The target is a glycosyl transferase family protein from Lactobacillaceae.

Target sequence: MKIFVTVATHEQSFTRLMKQIELAAKDNPQDEFYVQYGYSVVPTGKNIHCEKFMTYSHMKEMYQKCDCVVMHAGPASMFDALNAKITPIIVPRYHDLNEHVNNHQVEFTKFLESKAFPIIAVYKDDSLEGALDDVRKGMAVKGYKSHQQKFCSDLENIIEQLMP

Starting binder sequence: MSKKEKKIEKLIEILEIIIEEIGEDSSVLEEQIDEVEELLEKAKDAFEEGNEKKVKKFFRKIVKVFRSHPEFDGGEAFQFLLEKYMMQ

Predicted complex (target, then binder):
């Protein structure tokens, strides 16, 4: 299985995720891991391929090439994965683990789960390997339409209603 | 605070969440993220001064940036934040 891993550009290291990637790669030598590591520690392994930053077009190529994506709880990245029909495995960053300045990613991930969004959430006590196994069993995402135009229109209407 | 002022403050908070999550998620929009962050800070300052006209002005500029850059798309997640906290 080909796994894309992305942690975007957040300054705090995502060491917890990178350690889990190293373990999963070791336990699954037939898998290939493609890791965009940003400012995080660099995971090592024979089947781990790392790049610090990627252009947007390169990231889109990875969504087409890979069978799944492991990502932080970034809304834009999640939409890109869902739009590309690749299952997003969401690993939210935690404040008390020094991964983020707040717990917004955890709250956001729990919210998406409560709405049955087609994601696989991996919280700090969960196993990434379990999520990867779910994808190997053929877990698929449903079609997902952008809400960008509706969001902008509704935001504009709220502004006009609050401040006529 | 009035109900209106509480809603404006909540909208600032929601926009902070959206901008922070996009900024952490994309390295190719840094200039646009910086622009929206600056506009939001000006809106926060105007809100603290009680200058509603300026708050509205800066919010409208933020929407213009979102419309011009479809890369600022959180999909259904951003829409839900708006519906849950602002449209009820």
């Amino acid at each position: 299985m080909k796994i894309f891993v992305t942690v975007a550009t957040h300054e705090q290291s995502f060491t917890r995720l990178m350690k889990q990637i190293e373990l999963a790669a070791k336990d699954n030598p037939q898998d290939e891991f493609y890791v965009q590591y940003g400012y995080s520690v660099v995971p090592t392994g024979k089947n781990i391929h790392c790049e610090k930053f990627m252009t947007y077009s390169h990231m889109k190529e990875m969504y087409q090439k890979c069978d799944c994506v492991v990502m932080h709880a970034g809304p834009a990245s999640m939409f890109d994965a869902l739009n590309a029909k690749i299952t997003p495995i969401i690993v939210p960053r935690y404040h008390d683990l020094n991964e983020h300045v707040n717990n917004h990613q955890v709250e956001f991930t729990k919210f998406l789960e409560s709405k049955a969004f087609p994601i696989i959430a991996v919280y700090k006590d969960d196993s990434l390997e379990g999520a990867l196994d779910d994808v190997r069993k053929g877990m698929a995402v449903k079609g997902y339409k952008s809400h960008q135009q509706k969001f902008c229109s509704d935001l504009e209407n709220i502004i006009e209603q609050l401040m006529p | 605070m009035s109900k209106k002022e509480k809603k404006i403050e909540k909208l600032i908070e929601i926009l902070e969440i959206i901008i922070e999550e996009i900024g952490e998620d994309s390295s190719v929009l840094e200039e646009q993220i910086d622009e929206v962050e600056e506009l939001l800070e000006k809106a926060k300052d105007a809100f603290e001064e009680g200058n509603e006209k300026k708050v509205k002005k800066f919010f409208r500029k933020i929407v213009k940036v979102f419309r011009s850059h479809p890369e600022f798309d959180g999909g259904e997640a951003f829409q839900f934040l708006l519906e849950k906290y602002m449209m009820q």

Every structure and outcome here is a computer prediction, and none has been tested in the lab.

Problem (step 1): Real talk, is E76A+F80W bad news for predicted binding?

Solution: No, it rises sharply. Both swaps sit in the binder's fourth helix. Glu76 lay against target Phe117, while Ala76 meets His147. Trp80 keeps the old phenylalanine's contact with target Phe111 and also reaches Glu107. Shedding a charge beside an aromatic patch and adding a broader ring could both help, so neither gets sole credit. The pair enters the working design.

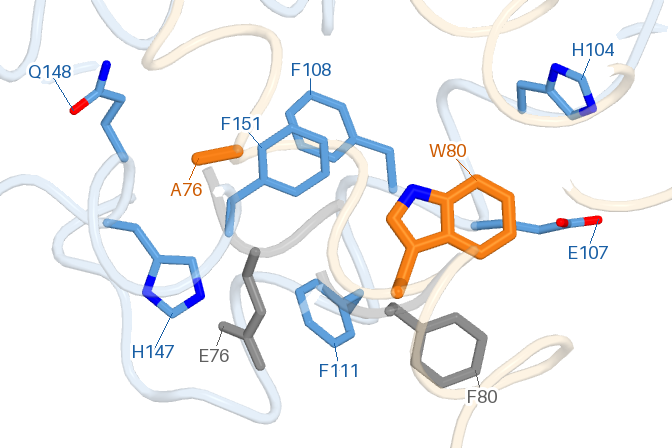
E76A+F80W near target Phe111 and His147, with the old binder overlaid on the new pose, old side chains gray, new ones orange and target residues blue. In every panel, a dashed line is a polar contact in that particular model; the text follows the consensus of the predictions, so the two can differ.

Problem (step 2): Should I expect R60M to boost binding?

Solution: No, expect essentially no change. In the binder's third helix, Arg60 forms a salt bridge with target Glu160. Methionine gives that up but rests against Glu156, Ile159 and Glu160, so the new packing may offset the lost charge pair. The working design keeps Arg60.

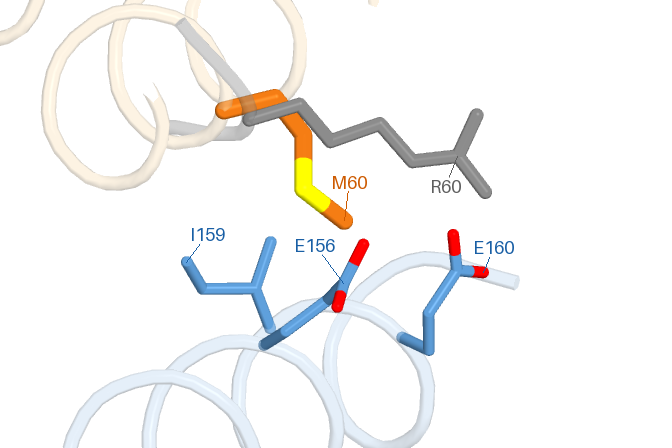
R60M beside target Glu156, Ile159 and Glu160.

Problem (step 3): Would K4R help or hurt the modelled interaction?

Solution: Neither, really. Lys4, near the start of the binder's first helix, only grazes target Leu162. Arginine leans on that leucine and hydrogen-bonds to its backbone, but an extra bond at the fringe of the interface seems to be worth little. Lys4 stays.

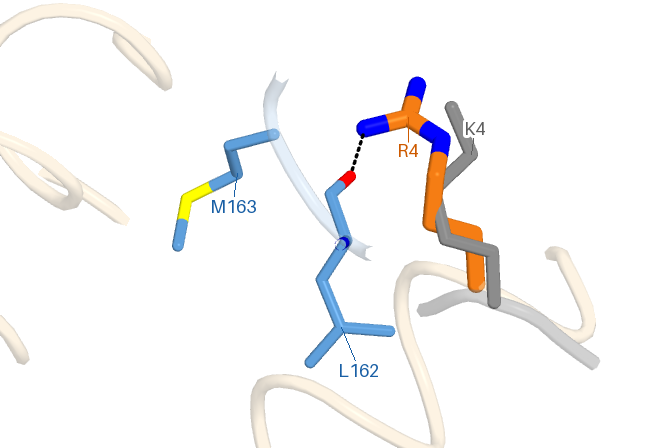
K4R beside target Leu162 and Met163.

Problem (step 4): I'm planning to introduce E21D+D73T. What happens to predicted binding?

Solution: It drops steeply. In the binder's first helix, Glu21 hydrogen-bonds to target His104, whereas the shorter aspartate touches Pro75 instead. Binder Asp73, in a loop, bonds to target Tyr144, Ser146 and the backbone of His147 and Gln148. Threonine trades all that for contact with Phe151. Losing this polar network is a plausible cause, though the swaps are not tested separately. Neither is kept.

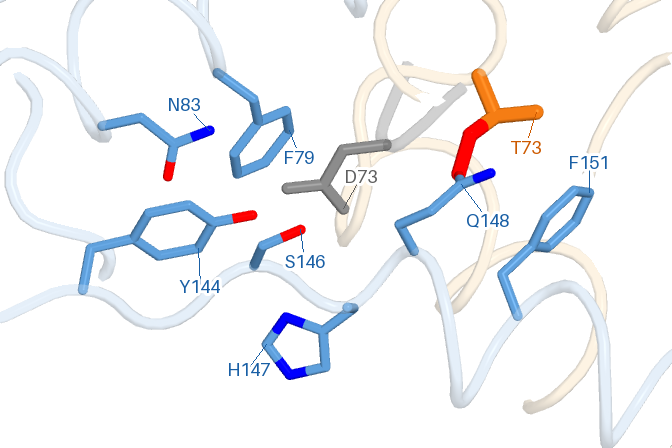
D73T among target Tyr144, Ser146, His147, Gln148 and Phe151.

Problem (step 5): Real talk, is D25E+A76S bad news for the binding prediction?

Solution: Yes, it suffers. Asp25, in the binder's first helix, hydrogen-bonds to target His72 and Ser77, and to the backbone of Ala76 and Ser77. Glutamate keeps the side-chain bonds but shifts its backbone bonding to Gly74, perhaps because it is too long. The binder's new Ser76 bonds to target Tyr144 and the His147 backbone, while binder Asp73 loses Tyr144. Either swap could be responsible, and both are dropped.

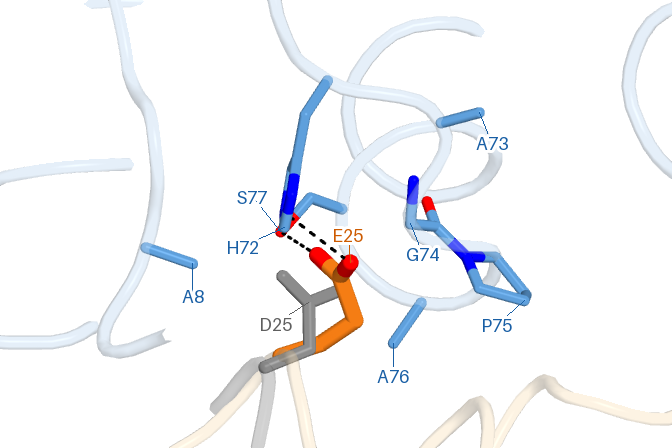
D25E beside target His72, Gly74, Ala76 and Ser77.

Problem (step 6): Should I expect G75W to boost binding?

Solution: Yes, a large boost is predicted. Gly75, in the binder's fourth helix, has no side chain and hardly reaches target Phe151. Tryptophan spreads across Phe117, His147, Lys150 and Phe151. Its broad ring probably covers aromatic and greasy surface that glycine left bare. Trp75 joins the working design.

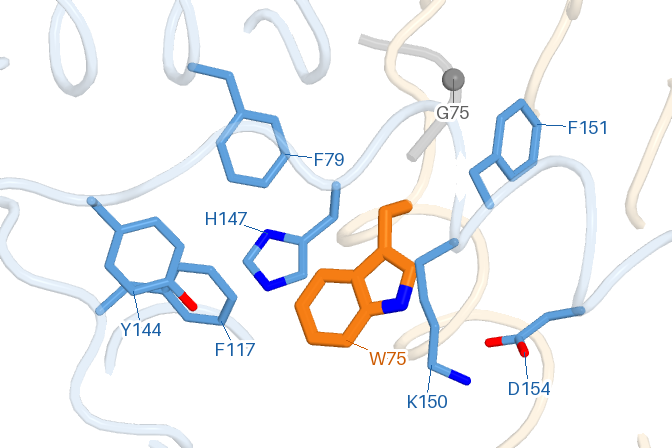
G75W among target Phe117, His147, Lys150 and Phe151, with the old binder overlaid on the new pose.

Problem (step 7): Would V28Y help or hurt the modelled interaction?

Solution: Hurt, and badly. Val28, in a binder loop, nestles against target Thr55 and Tyr56. Tyrosine keeps Tyr56 and adds a hydrogen bond to Asp80, but loses Thr55. Contacts also shift along the binder's first helix, so the bigger ring may be nudging the whole pose. Val28 stays.

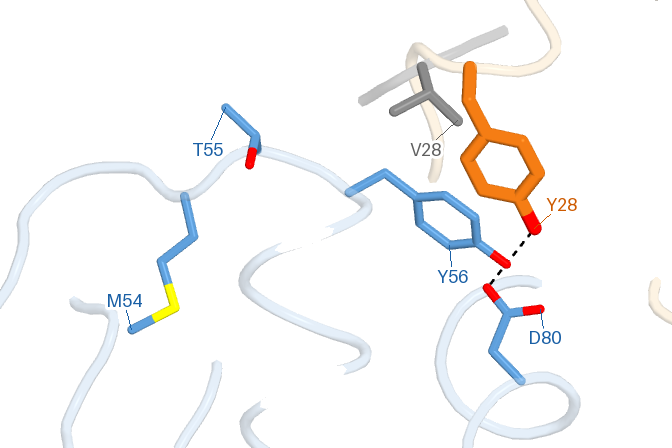
V28Y beside target Thr55, Tyr56 and Asp80.

Problem (step 8): I'm planning to introduce D25A. What happens to predicted binding?

Solution: It decreases sharply. Alanine cannot make binder Asp25's hydrogen bonds to target His72, Ser77 and the nearby backbone, and it only brushes the site. Those backbone groups lie at the start of a target helix, a classic perch for a negative charge, which may explain the size of the loss. Asp25 stays.

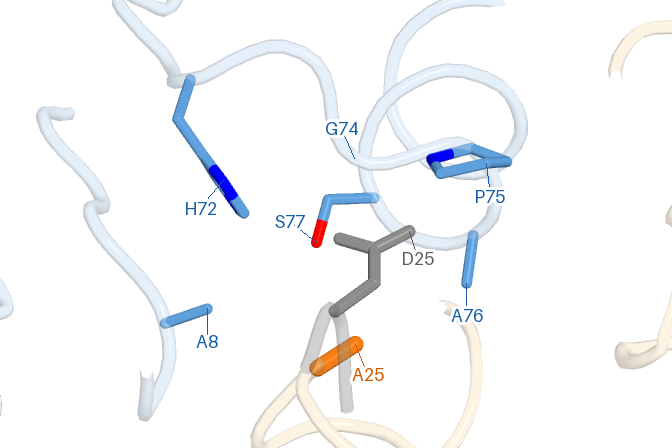
D25A near target His72, Ala76 and Ser77.

Problem (step 9): Real talk, is P70R+F72E bad news for predicted binding?

Solution: Yes, it suffers heavily. These binder loop positions hardly meet the target: both skim Gln148 before and after, and position 72 exchanges a faint contact with Phe151 for one with Tyr56. Such light contacts don't explain the drop. Perhaps the proline or phenylalanine shapes the loop that carries binder Asp73. The pair is discarded.

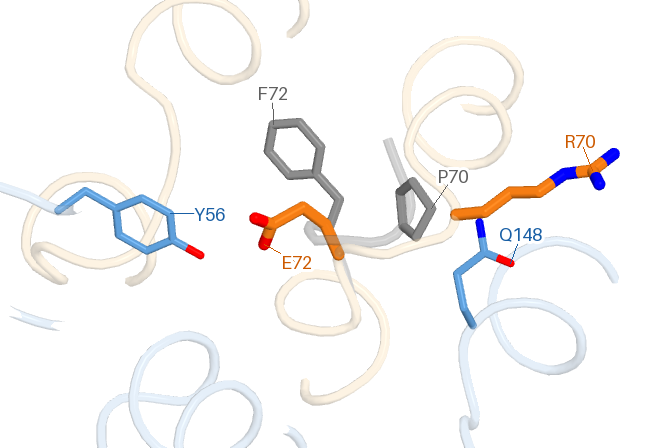
P70R+F72E near target Tyr56 and Gln148, with the old binder overlaid on the new pose.

Problem (step 10): Should I expect L15D to boost binding?

Solution: No, expect a steep decline. Leu15, in the binder's first helix, sits against target Leu155, which aspartate scarcely reaches. The swap removes a hydrophobic contact and puts a charge beside a greasy surface, and both are probably costly. The working design keeps Leu15.

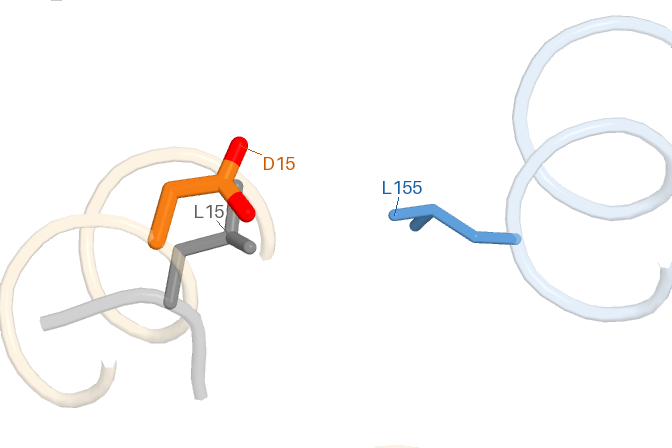
L15D beside target Leu155.

Problem (step 11): Would D25L help or hurt the modelled interaction?

Solution: Hurt, by a lot. Leucine at binder position 25 still touches target Ala76 and Ser77, but makes none of aspartate's hydrogen bonds there or to His72. Taken with the alanine and glutamate steps, this suggests that filling the space is not enough, and that the site prefers a short acid. Asp25 remains.

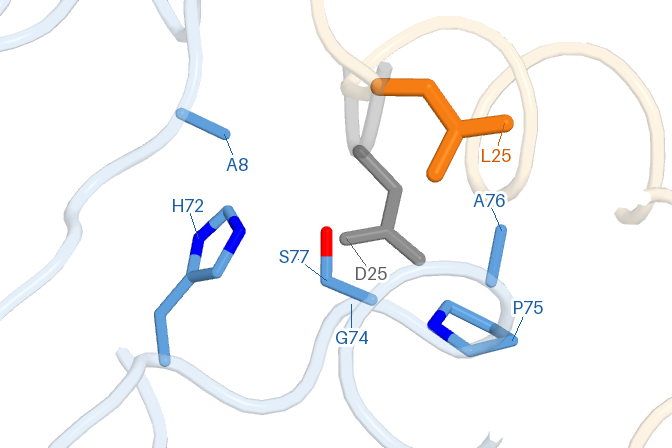
D25L beside target His72, Ala76 and Ser77.

Problem (step 12): I'm planning to introduce E24Y. What happens to predicted binding?

Solution: It stays about where it was. Glu24, in the binder's first helix, hydrogen-bonds to target His10 and His100, and its backbone bonds to Thr9. Tyrosine lies against His10, His100 and Val101, with a backbone bond to His10 instead. Ring packing apparently makes up for the lost polar contacts. The working design keeps Glu24.

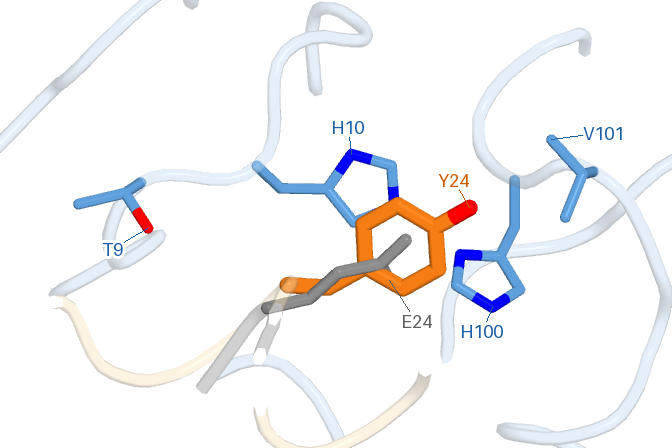
E24Y among target Thr9, His10, His100 and Val101.

Problem (step 13): Real talk, is W75T bad news for the binding prediction?

Solution: Yes, it falls a long way. Threonine at binder position 75 holds on to target Phe151 but loses Phe117, His147 and Lys150. Like the original glycine, it seems too small to cover this patch, which supports the idea that tryptophan's breadth matters. Trp75 stays.

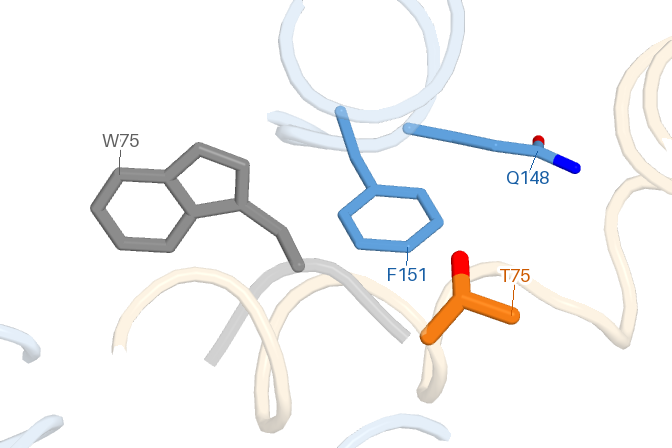
W75T near target Gln148 and Phe151.

Problem (step 14): Should I expect W80M to boost binding?

Solution: No, expect a decline. In the working design, binder Trp80 spans target His104, Glu107, Phe108 and Phe111. Methionine keeps all but His104, yet a slim, flexible chain probably fits this aromatic surface less snugly than a wide, rigid ring. This shows tryptophan's advantage over methionine, without settling its share of the gain in step 1. Trp80 stays.

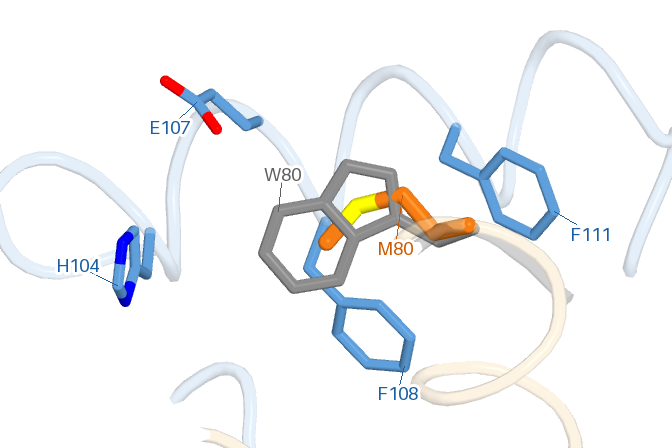
W80M beside target His104, Glu107, Phe108 and Phe111.

Problem (step 15): Would K56M help or hurt the modelled interaction?

Solution: Hurt, severely. Lys56, in the binder's third helix, forms a salt bridge with target Glu160 and hydrogen-bonds to the Met163 backbone. Methionine offers only nonpolar contact with Leu162 and Met163. Binder Arg60 gave up its own bridge to Glu160 with little effect, so the lysine's combination of charge pairing and backbone bonding may be what counts. Lys56 is retained.

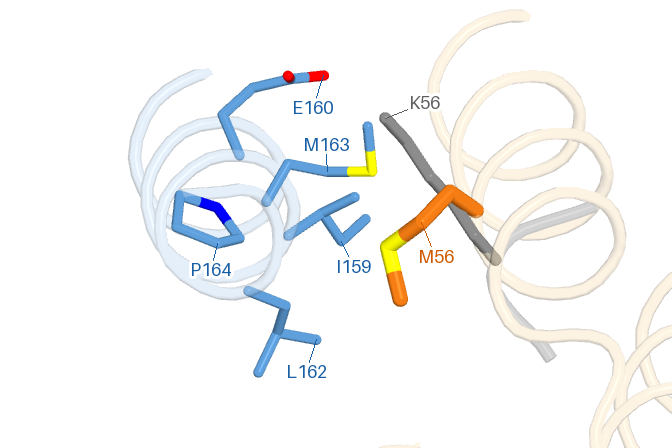
K56M beside target Glu160, Leu162 and Met163.

Problem (step 16): I'm planning to introduce I17L. What happens to predicted binding?

Solution: It decreases sharply. Ile17, in the binder's first helix, presses against target His104, while leucine makes only a glancing contact. The side chains have the same atoms but branch differently, so shape may matter here, although this small contact change doesn't fully explain so large a drop. Ile17 stays.

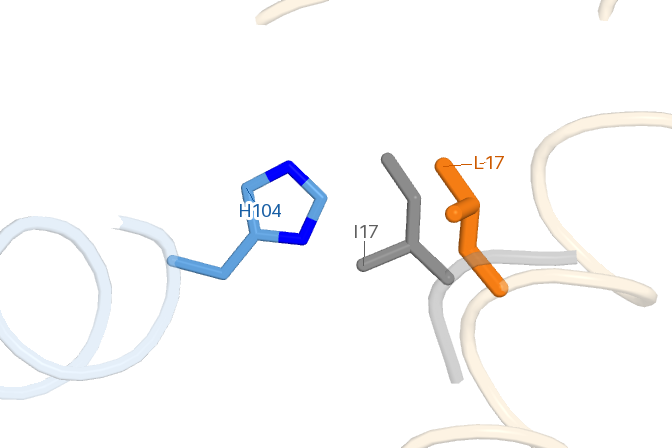
I17L beside target His104.

Problem (step 17): Real talk, is R67L bad news for predicted binding?

Solution: Yes, it takes a big hit. Arg67, in the binder's third helix, lies against target Cys152 and forms a salt bridge with Glu156. Leucine preserves the Cys152 contact but cannot pair with the acid, making the lost bridge the likely cause. The working design keeps Arg67.

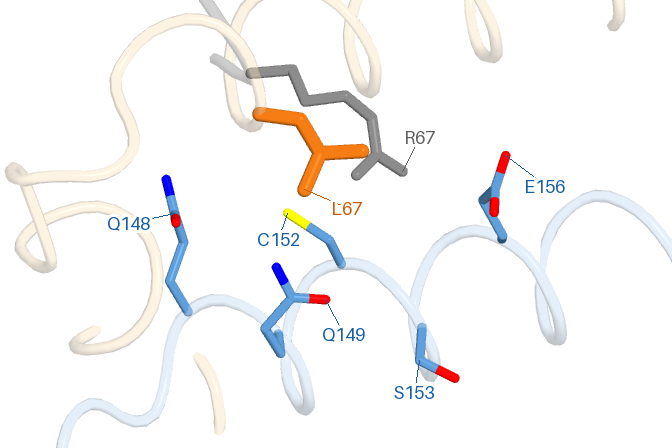
R67L beside target Cys152 and Glu156.

Problem (step 18): Should I expect A77F to boost binding?

Solution: Yes, a boost is likely. Ala77, in the binder's fourth helix, touches target Pro75. Phenylalanine keeps that contact and extends to Phe108, plausibly filling a hydrophobic gap between the two. Phe77 enters the working design.

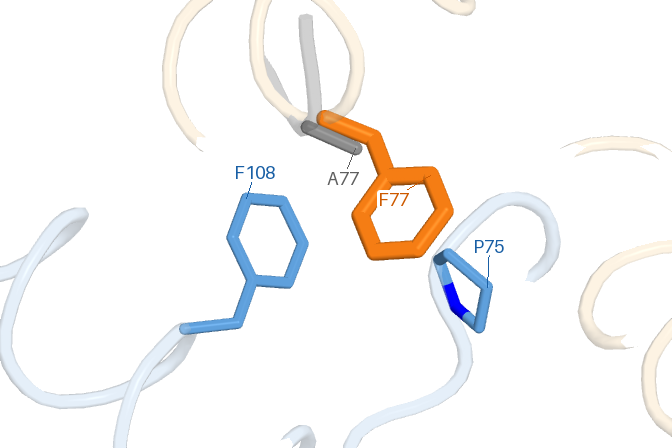
A77F beside target Pro75 and Phe108.

The best design overall carries G75W+E76A+A77F+F80W, all in the fourth helix. It is predicted to bind far better than the starting binder, with a confidently modelled interface.

Final binder sequence: MSKKEKKIEKLIEILEIIIEEIGEDSSVLEEQIDEVEELLEKAKDAFEEGNEKKVKKFFRKIVKVFRSHPEFDGWAFFQWLLEKYMMQ

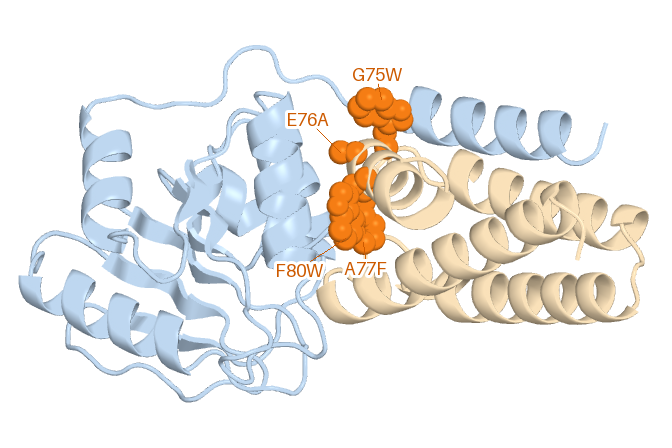
The final complex, with the target pale blue, the binder pale orange and side chains that differ from the start as orange spheres.

So what does this target want? The predictions favor large aromatics on the binder's fourth helix: Trp75 against target His147, Lys150 and Phe151, Phe77 against Pro75 and Phe108, and Trp80 across His104, Glu107, Phe108 and Phe111. Ala76 sits comfortably among them, though it is never tested alone.

They also favor well-placed charges. Binder Asp25 supplies a short acid for target His72, Ser77 and the neighboring backbone, while binder Lys56 and Arg67 pair with target Glu160 and Glu156. Binder Asp73 looks worth keeping too, on the weaker evidence of a double swap. For close nonpolar fit, the preference is for binder Leu15 against target Leu155, Ile17 against His104 and Val28 against Tyr56. Binder positions 4, 24 and 60 tolerate the alternatives tried.

On the binder, the predictions argue against shrinking the tryptophans, putting nonpolar residues at 25, 56 or 67, placing an acid at 15 or a bulky ring at 28, and charging loop positions 70 and 72 together.